# Substitutions in a minibinder against UPF0342 protein KHY51_03425

The target is KHY51_03425, a UPF0342 protein from Bacillota. Its binding site is a mostly helical surface of aromatic, aliphatic and charged side chains, together with a loop near the C terminus.

Target sequence: MNVYDQAHGLAQAIKASEEYKQYDQAKKKIKDNEELENMIKDFQSKQFEMQAKQLSGGQLTPEDMAGVQQLYAILLKDPLAASYIEAEMRFSLMMKDVYEILGEATGMGDMLG

Starting minibinder, 65 residues: SPEEKAEFKKALQRYVDYIKREVKENPDDSDLIDRLRFEANFKFFQIATYVEQGDYPKAIALFQN

A model of the two together, with the target as the first chain:
């Protein structure tokens, strides 16, 4: 069993997955709508800052959460945005599971970020 | 240790500033933005585990790659 052949097989399986296909399709549709794409980027930026704040030991304020929730509620009204957000989350969760499997098998769970 | 935790916070802030700068300087490069966002999410997930364990040197090392 060749490790590199198996790694290429995993890459092919990821690209063939329903999670990746839905994410890729939704991403392409969002790129056709600049205003919507910009709102999604703003939403993702706010999530990023909240995650960083939590890692530094800070507590999320109600204002922090309300800002993300407000954008999220607006985006959910648009079917394309809602589809993209759901697809991105599902793909991210699949990739997290893949990396955890590789890390557990090798004892190197922290290297495969 | 308090010194290691302080160093981690500085490394985290430098990484956050890096990501923000790349996104701001490349607003139309959606592939780059996606790669940076996925990279950050995976790093933050791994870093959270080390922070819970108190292993700040390992958390810091993840920002250096």
């Amino acid at each position: 069993m060749n490790v590199y052949d198996q790694a290429h097989g995993l890459a092919q399986a990821i690209k063939a997955s329903e999670e990746y296909k839905q994410y890729d399709q939704a991403k392409k549709k969002i790129k056709d709508n600049e205003e919507l794409e910009n709102m999604i980027k703003d939403f993702q930026s706010k999530q990023f800052e909240m995650q960083a704040k939590q890692l530094s030991g800070g507590q999320l304020t109600p204002e922090d959460m309300a800002g993300v929730q407000q954008l999220y509620a607006i985006l959910l009204k648009d079917p394309l945005a809602a589809s993209y957000i759901e697809a991105e989350m599902r793909f991210s969760l699949m990739m997290k599971d893949v990396y955890e499997i590789l890390g557990e098998a090798t004892g190197m769970g922290d290297m495969l970020g | 240790s308090p010194e290691e935790k302080a160093e981690f916070k500085k490394a985290l802030q430098r990484y956050v500033d890096y990501i923000k700068r790349e996104v701001k300087e490349n607003p139309d490069d959606s592939d780059l933005i996606d790669r940076l966002r996925f990279e950050a999410n995976f790093k933050f997930f791994q870093i959270a585990t080390y922070v819970e364990q108190g292993d700040y040197p390992k958390a810091i090392a993840l920002f250096q790659n």

All structures and binding effects described here are computed, not measured. Each mutant is made from and compared with the current lead, initially the starting design.

## 1. p.Lys9His/p.Leu12His

This mutant is predicted to bind less favorably than the current lead and is set aside. In the binder's first helix, Leu12 rests against target Leu55 and Ser56, while Lys9 only grazes Ser56. The mutant cannot be placed reliably, so loss of leucine's hydrophobic packing is only a plausible cause.

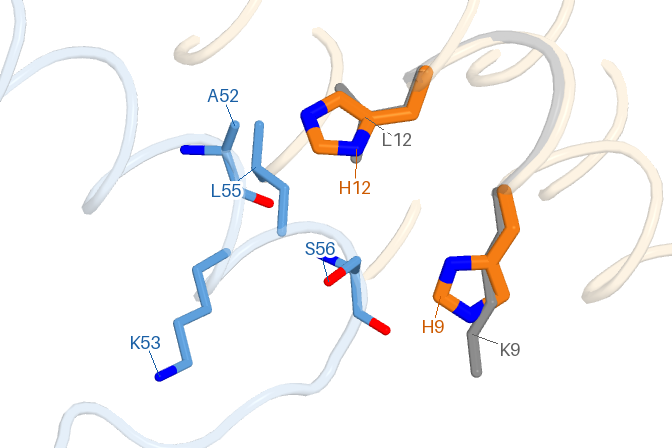
Substitutions p.Lys9His/p.Leu12His, laid onto the earlier design's pose, with old side chains gray, new ones orange, and target Ala52, Lys53, Leu55 and Ser56 blue. Throughout, dashed lines are the polar contacts of just the one model drawn; the text follows the consensus of the predictions, so the two can differ.

## 2. p.Phe8Met/p.Val16Ile

With these substitutions, interaction is predicted to be disfavored, and neither is kept. In helix 1, binder Phe8 meets target Leu55, and binder Val16 meets target Phe48. Both replacements remain hydrophobic, suggesting that shape also matters, but the mutant's binding geometry is uncertain.

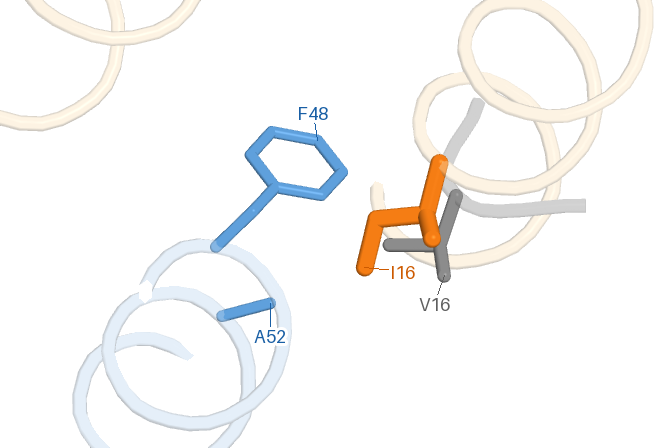
Substitution p.Val16Ile beside target Phe48 and Ala52.

## 3. p.Ser30Trp/p.Ala40Met

This pair is predicted to lower affinity and is dropped. In helix 2, binder Ser30 hydrogen-bonds to target Lys31, and binder Ala40 lies against target Phe48. Larger side chains could crowd either spot, although there is no dependable model of the mutant complex to confirm this.

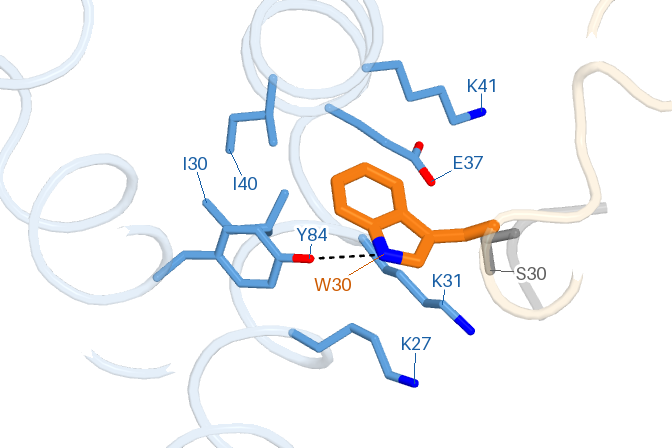
Substitution p.Ser30Trp among target Lys27, Lys31, Glu37 and Lys41.

## 4. p.Asp34Tyr/p.Phe38Val

This mutant is a weaker predicted binder, so the starting design stays. In helix 2, Asp34 forms a salt bridge with target Lys27 and a hydrogen bond with Tyr23, while binder Phe38 contacts target Tyr23, Phe91 and Ser92. Losing the charge or the large ring may be responsible, but no clear binding mode emerges.

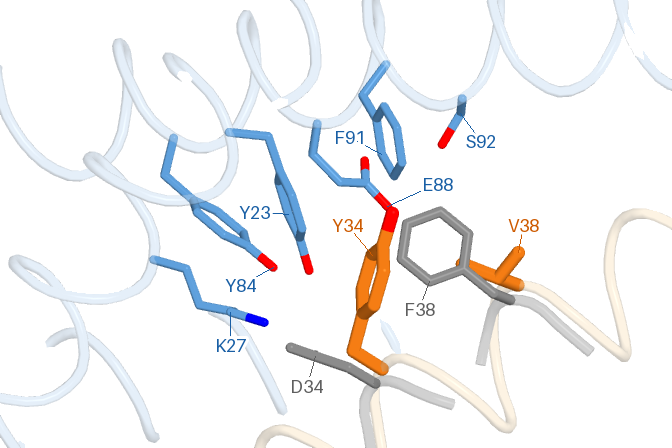
Substitutions p.Asp34Tyr/p.Phe38Val near target Tyr23, Lys27, Phe91 and Ser92.

## 5. p.Arg37Tyr

In simulations of the complex, this mutant is predicted to bind more favorably, and it becomes the current lead. Arg37, in binder helix 2, touches target Gln44, hydrogen-bonds to Tyr84 and pairs with Glu88. Tyrosine instead lies across target Gln44, Ser45 and Phe48. Its ring apparently gains more from this packing than arginine does from its polar bonds. Nearby, binder Ile33 gains contact with target Lys41, and binder Asp31 switches its salt bridge from target Lys27 to Lys31.

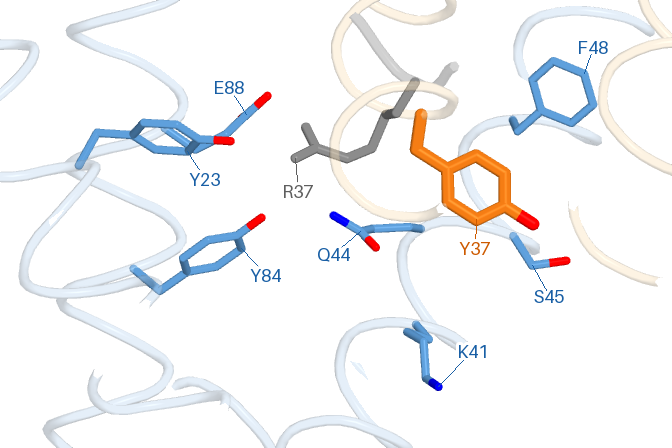
Substitution p.Arg37Tyr with target Gln44, Ser45, Phe48, Tyr84 and Glu88.

## 6. p.Ile19Val/p.Phe42Met

With this pair, interaction is predicted to be favored, and both substitutions are carried forward. Val19 in helix 1 retains contact with target Phe48. Met42 in helix 2 meets target Met95, Lys96 and Tyr99, as phenylalanine does. Flexible methionine might fit more comfortably, but the unchanged partners do not explain the gain, and neither substitution can be credited alone.

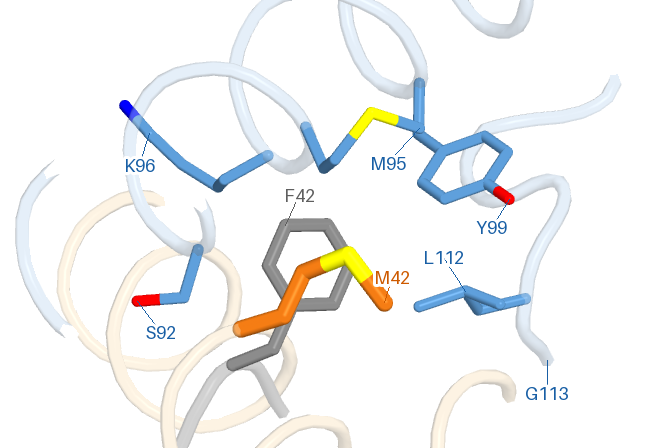
Substitution p.Phe42Met beside target Met95, Lys96 and Tyr99.

## 7. p.Phe8Ser

This substitution is computed to be affinity-lowering and is rejected. Binder Phe8 packs against target Leu55, whereas serine makes no lasting contact with the target. Other contacts shift too, but the simplest inference is that a small polar group leaves the leucine less well covered.

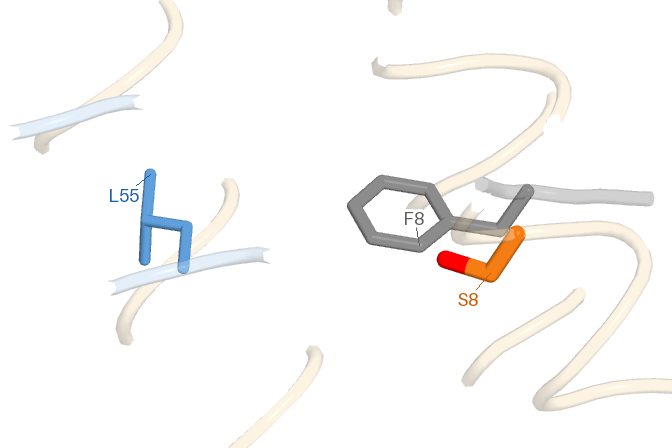
Substitution p.Phe8Ser opposite target Leu55.

## 8. p.Asp34Glu

This mutant is predicted to be about as effective a binder as the current lead, which is retained. Binder Asp34 now pairs with target Lys31 but lies near the like-charged Glu37. The longer glutamate reaches target Tyr23 and Lys27 instead, apparently trading one polar arrangement for another of similar value.

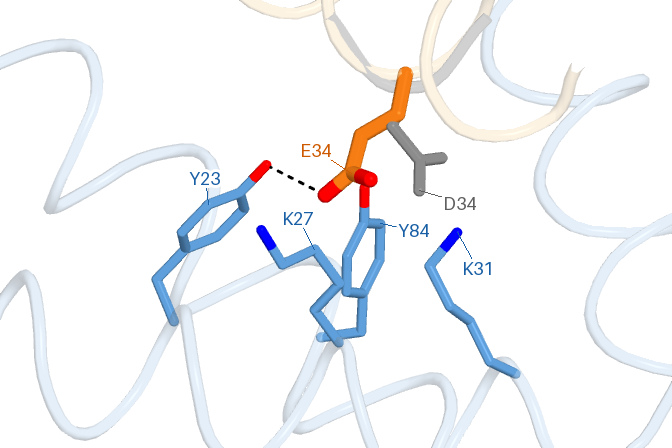
Substitution p.Asp34Glu near target Tyr23, Lys27 and Lys31.

## 9. p.Tyr37Arg/p.Gln46Leu

This mutant is computed to bind far less favorably and is discarded. Binder Arg37 touches target Ser45 and hydrogen-bonds to the Lys41 backbone, but lacks tyrosine's contacts with Gln44 and Phe48. Farther along helix 2, Leu46 keeps target Lys96 and adds Glu100 and Leu112. Mutant 5 implicates the lost tyrosine, though placing leucine among charged groups may add to the cost.

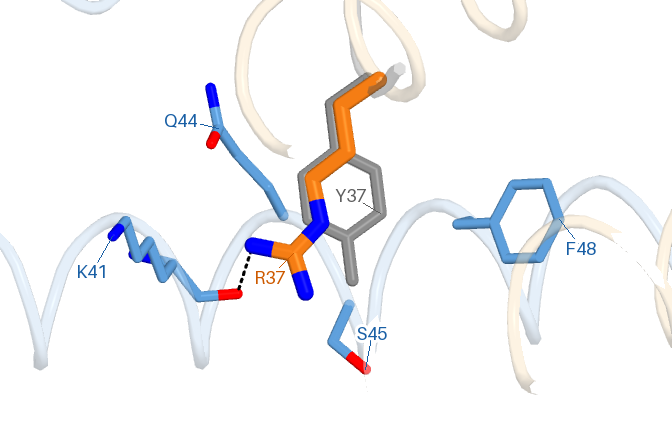
Substitution p.Tyr37Arg with target Lys41, Gln44, Ser45 and Phe48.

## 10. p.Ser30Asp/p.Phe45Ser

With these substitutions, predicted interaction is essentially unaffected, and the current lead stands. Binder position 30 exchanges a hydrogen bond to target Lys31 for a salt bridge with Lys41, close to the negative Glu37. In helix 2, position 45 exchanges packing against target Ser92, Leu93 and Lys96 for a hydrogen bond to Lys96. The two changes could each be neutral, or could cancel.

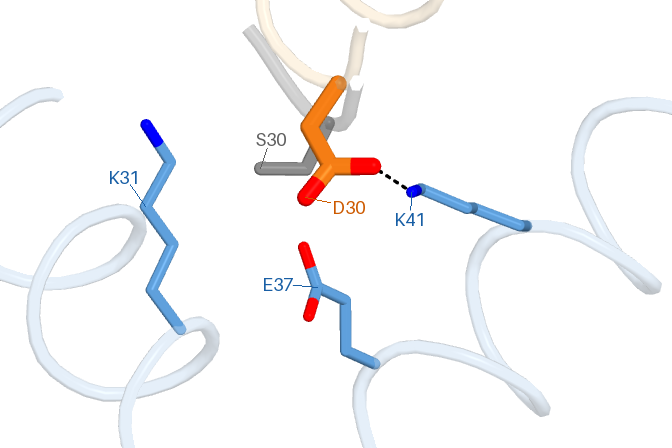
Substitution p.Ser30Asp among target Lys31, Glu37 and Lys41.

## 11. p.Val19Met/p.Ile33Asp

This pair is modelled as affinity-lowering and is not kept. Binder residue 19 still touches target Phe48, and residue 33 still touches target Lys41, with no salt bridge despite the new charge. These contacts leave the decline unexplained, although binder Phe38 does lose touch with target Tyr23.

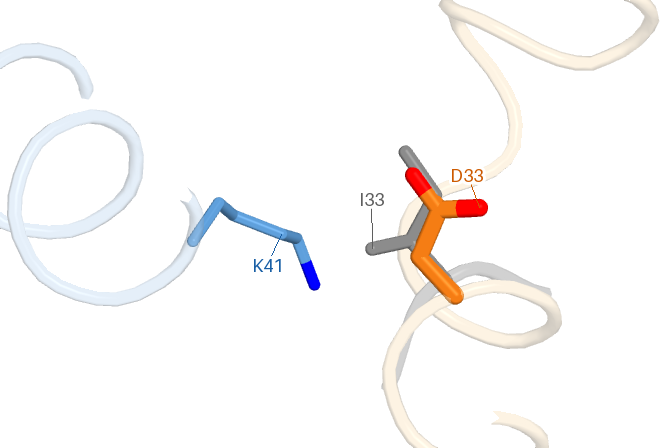
Substitution p.Ile33Asp beside target Lys41.

## 12. p.Tyr15Phe/p.Asp34Leu

This mutant is expected to bind about as well as the current lead and does not replace it. In helix 1, Tyr15 packs against target Phe48, which phenylalanine only brushes. Binder Leu34 gives up the salt bridge to target Lys31, but avoids repulsion from Glu37 and leans on Lys41. Gains and losses may balance.

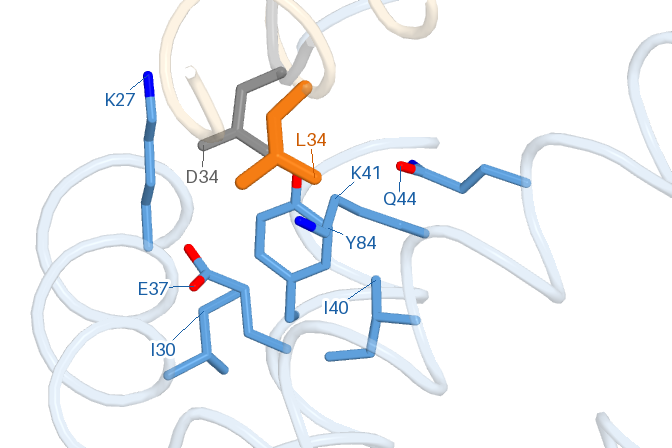
Substitution p.Asp34Leu near target Lys27, Glu37 and Lys41.

## 13. p.Tyr37Leu

This mutant is predicted to bind less favorably, so tyrosine stays. Leucine reaches the same target residues, Gln44, Ser45 and Phe48, but a branched aliphatic group probably covers them less well than a flat ring. The salt bridge from binder Lys20 to target Glu49 also disappears. Hydrophobicity alone seems insufficient at position 37.

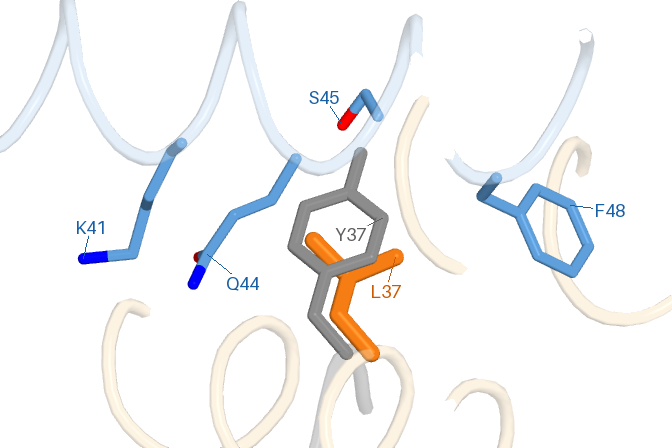
Substitution p.Tyr37Leu against target Gln44, Ser45 and Phe48.

## 14. p.Gln46Trp/p.Asn65Glu

With this pair, interaction is predicted to be about the same, and neither is adopted. Binder residue 46 moves from target Lys96 to Glu100 and Asp110, hydrogen-bonding to the latter. At the binder's C terminus, Glu65 loses asparagine's hydrogen bond to the target Gly113 backbone. One attachment to the loop may simply replace another.

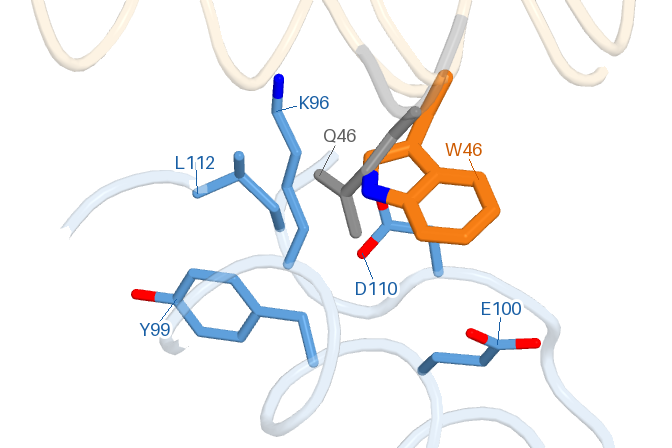
Substitution p.Gln46Trp near target Lys96, Glu100 and Asp110.

## 15. p.Phe45Ser

This substitution is predicted to enhance affinity and joins the current lead. Binder Phe45 lies against target Ser92, Leu93 and Lys96, whereas serine hydrogen-bonds to Lys96. A small hydroxyl side chain may suit this partly polar patch better than a bulky ring. Mutant 10 differs only by Asp30, which therefore appears to offset the benefit.

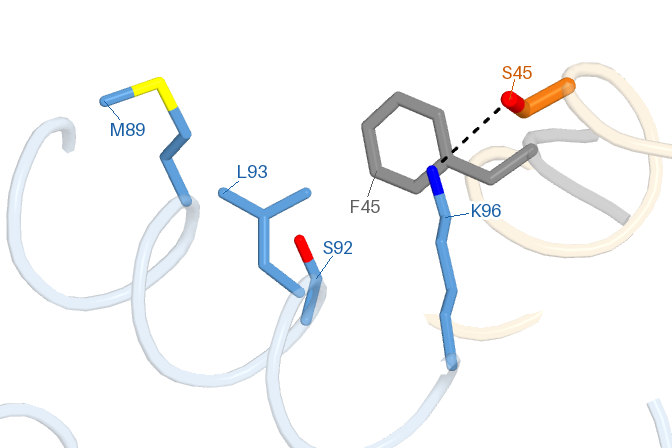
Substitution p.Phe45Ser beside target Ser92, Leu93 and Lys96.

## 16. p.Tyr37Arg/p.Ile47Ala

This mutant is a weaker predicted binder and is set aside. Binder Arg37 bonds with target Gln44, Tyr84 and Glu88 but abandons Ser45 and Phe48. In helix 2, Ala47 preserves isoleucine's contact with target Leu55. Given the earlier results at position 37, removal of tyrosine is the likelier cause.

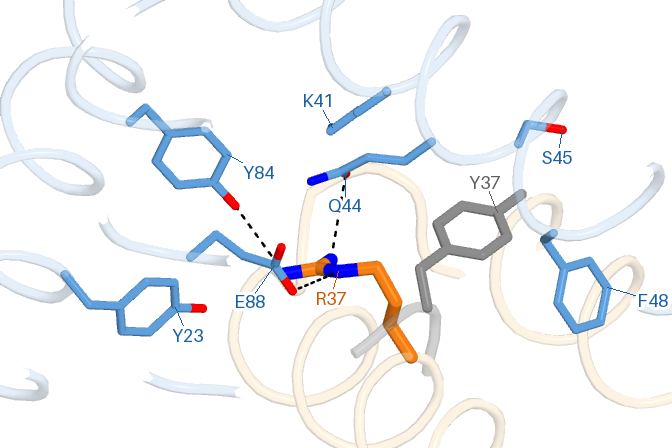
Substitution p.Tyr37Arg with target Gln44, Phe48, Tyr84 and Glu88.

## 17. p.Met42Ala

This substitution is computed to roughly preserve affinity, and methionine is retained. Binder Met42 touches target Ser92, Lys96 and Tyr99, while alanine reaches only Tyr99. New hydrogen bonds from binder Asn41 to target Glu88 and Ser92 may compensate, so bulk at position 42 appears dispensable.

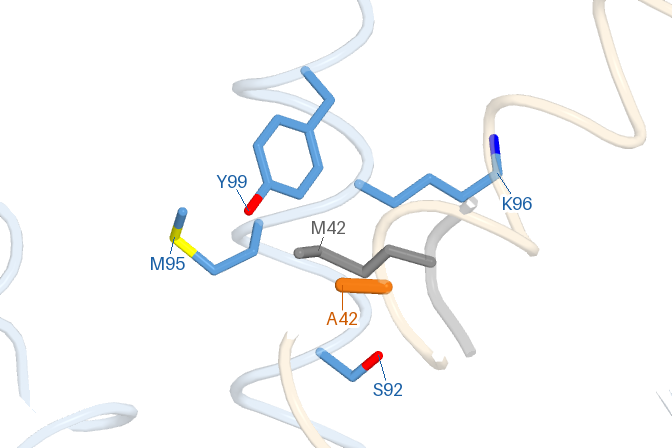
Substitution p.Met42Ala near target Ser92, Met95, Lys96 and Tyr99.

## 18. p.Ile47Ala/p.Ala48Pro

This mutant is computed to bind more favorably and becomes the current lead. Binder Ala47 stays against target Leu55, and Pro48 now packs against that leucine, which Ala48 scarcely reaches. Binder Tyr15 also regains contact with target Phe48. Proline usually strains a helix, but here it may adjust helix 2 to fit around the leucine. Neither substitution is tested alone, so the gain belongs to the pair.

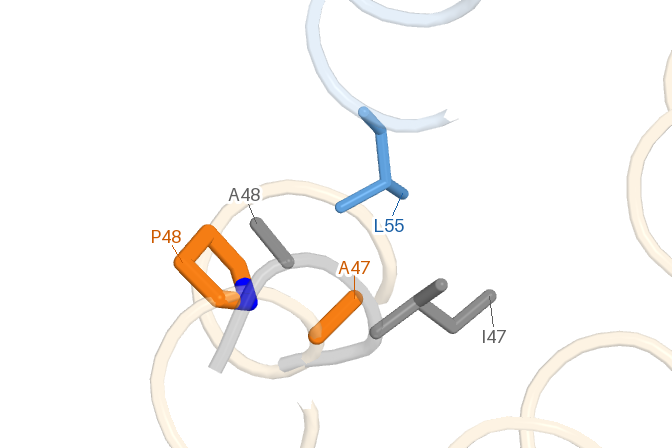
Substitutions p.Ile47Ala/p.Ala48Pro beside target Leu55.

## What the target wants from a binder

Mutant 18 is the best design overall, with predicted binding far better than that of the start. It carries p.Ile19Val/p.Arg37Tyr/p.Phe42Met/p.Phe45Ser/p.Ile47Ala/p.Ala48Pro.

Final sequence: SPEEKAEFKKALQRYVDYVKREVKENPDDSDLIDRLYFEANMKFSQAPTYVEQGDYPKAIALFQN

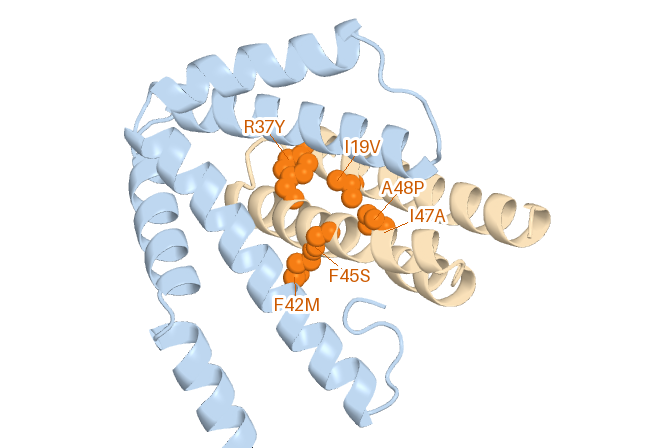
The final complex, with the target pale blue, the binder pale orange and side chains that differ from the start as orange spheres.

The predictions favor a close nonpolar fit around target Phe48 and Leu55. In the confidently modelled final interface, binder Tyr15, Val16, Val19, Tyr37 and Ala40 surround the phenylalanine. Binder Phe8, Leu12, Ala47, Pro48 and Phe63 cover the leucine, and Phe44 spans both. Binder Phe38 and Met42 cover a second patch around target Phe91 and Met95, while binder Lys20 pairs with target Glu49.

The clearest preferences on the binder are tyrosine over arginine or leucine at 37, phenylalanine over serine at 8, and small, polar serine over phenylalanine at 45. Val19 with Met42, and Ala47 with Pro48, are favored as pairs. Position 34 tolerates glutamate, and position 42 tolerates alanine. The predictions argue against giving up the ring at 8 or 37, even for a salt bridge at 37. Paired substitutions suggest, less certainly, avoiding polar residues at 12 and 33, bulky ones at 30 and 40, and a smaller one at 38.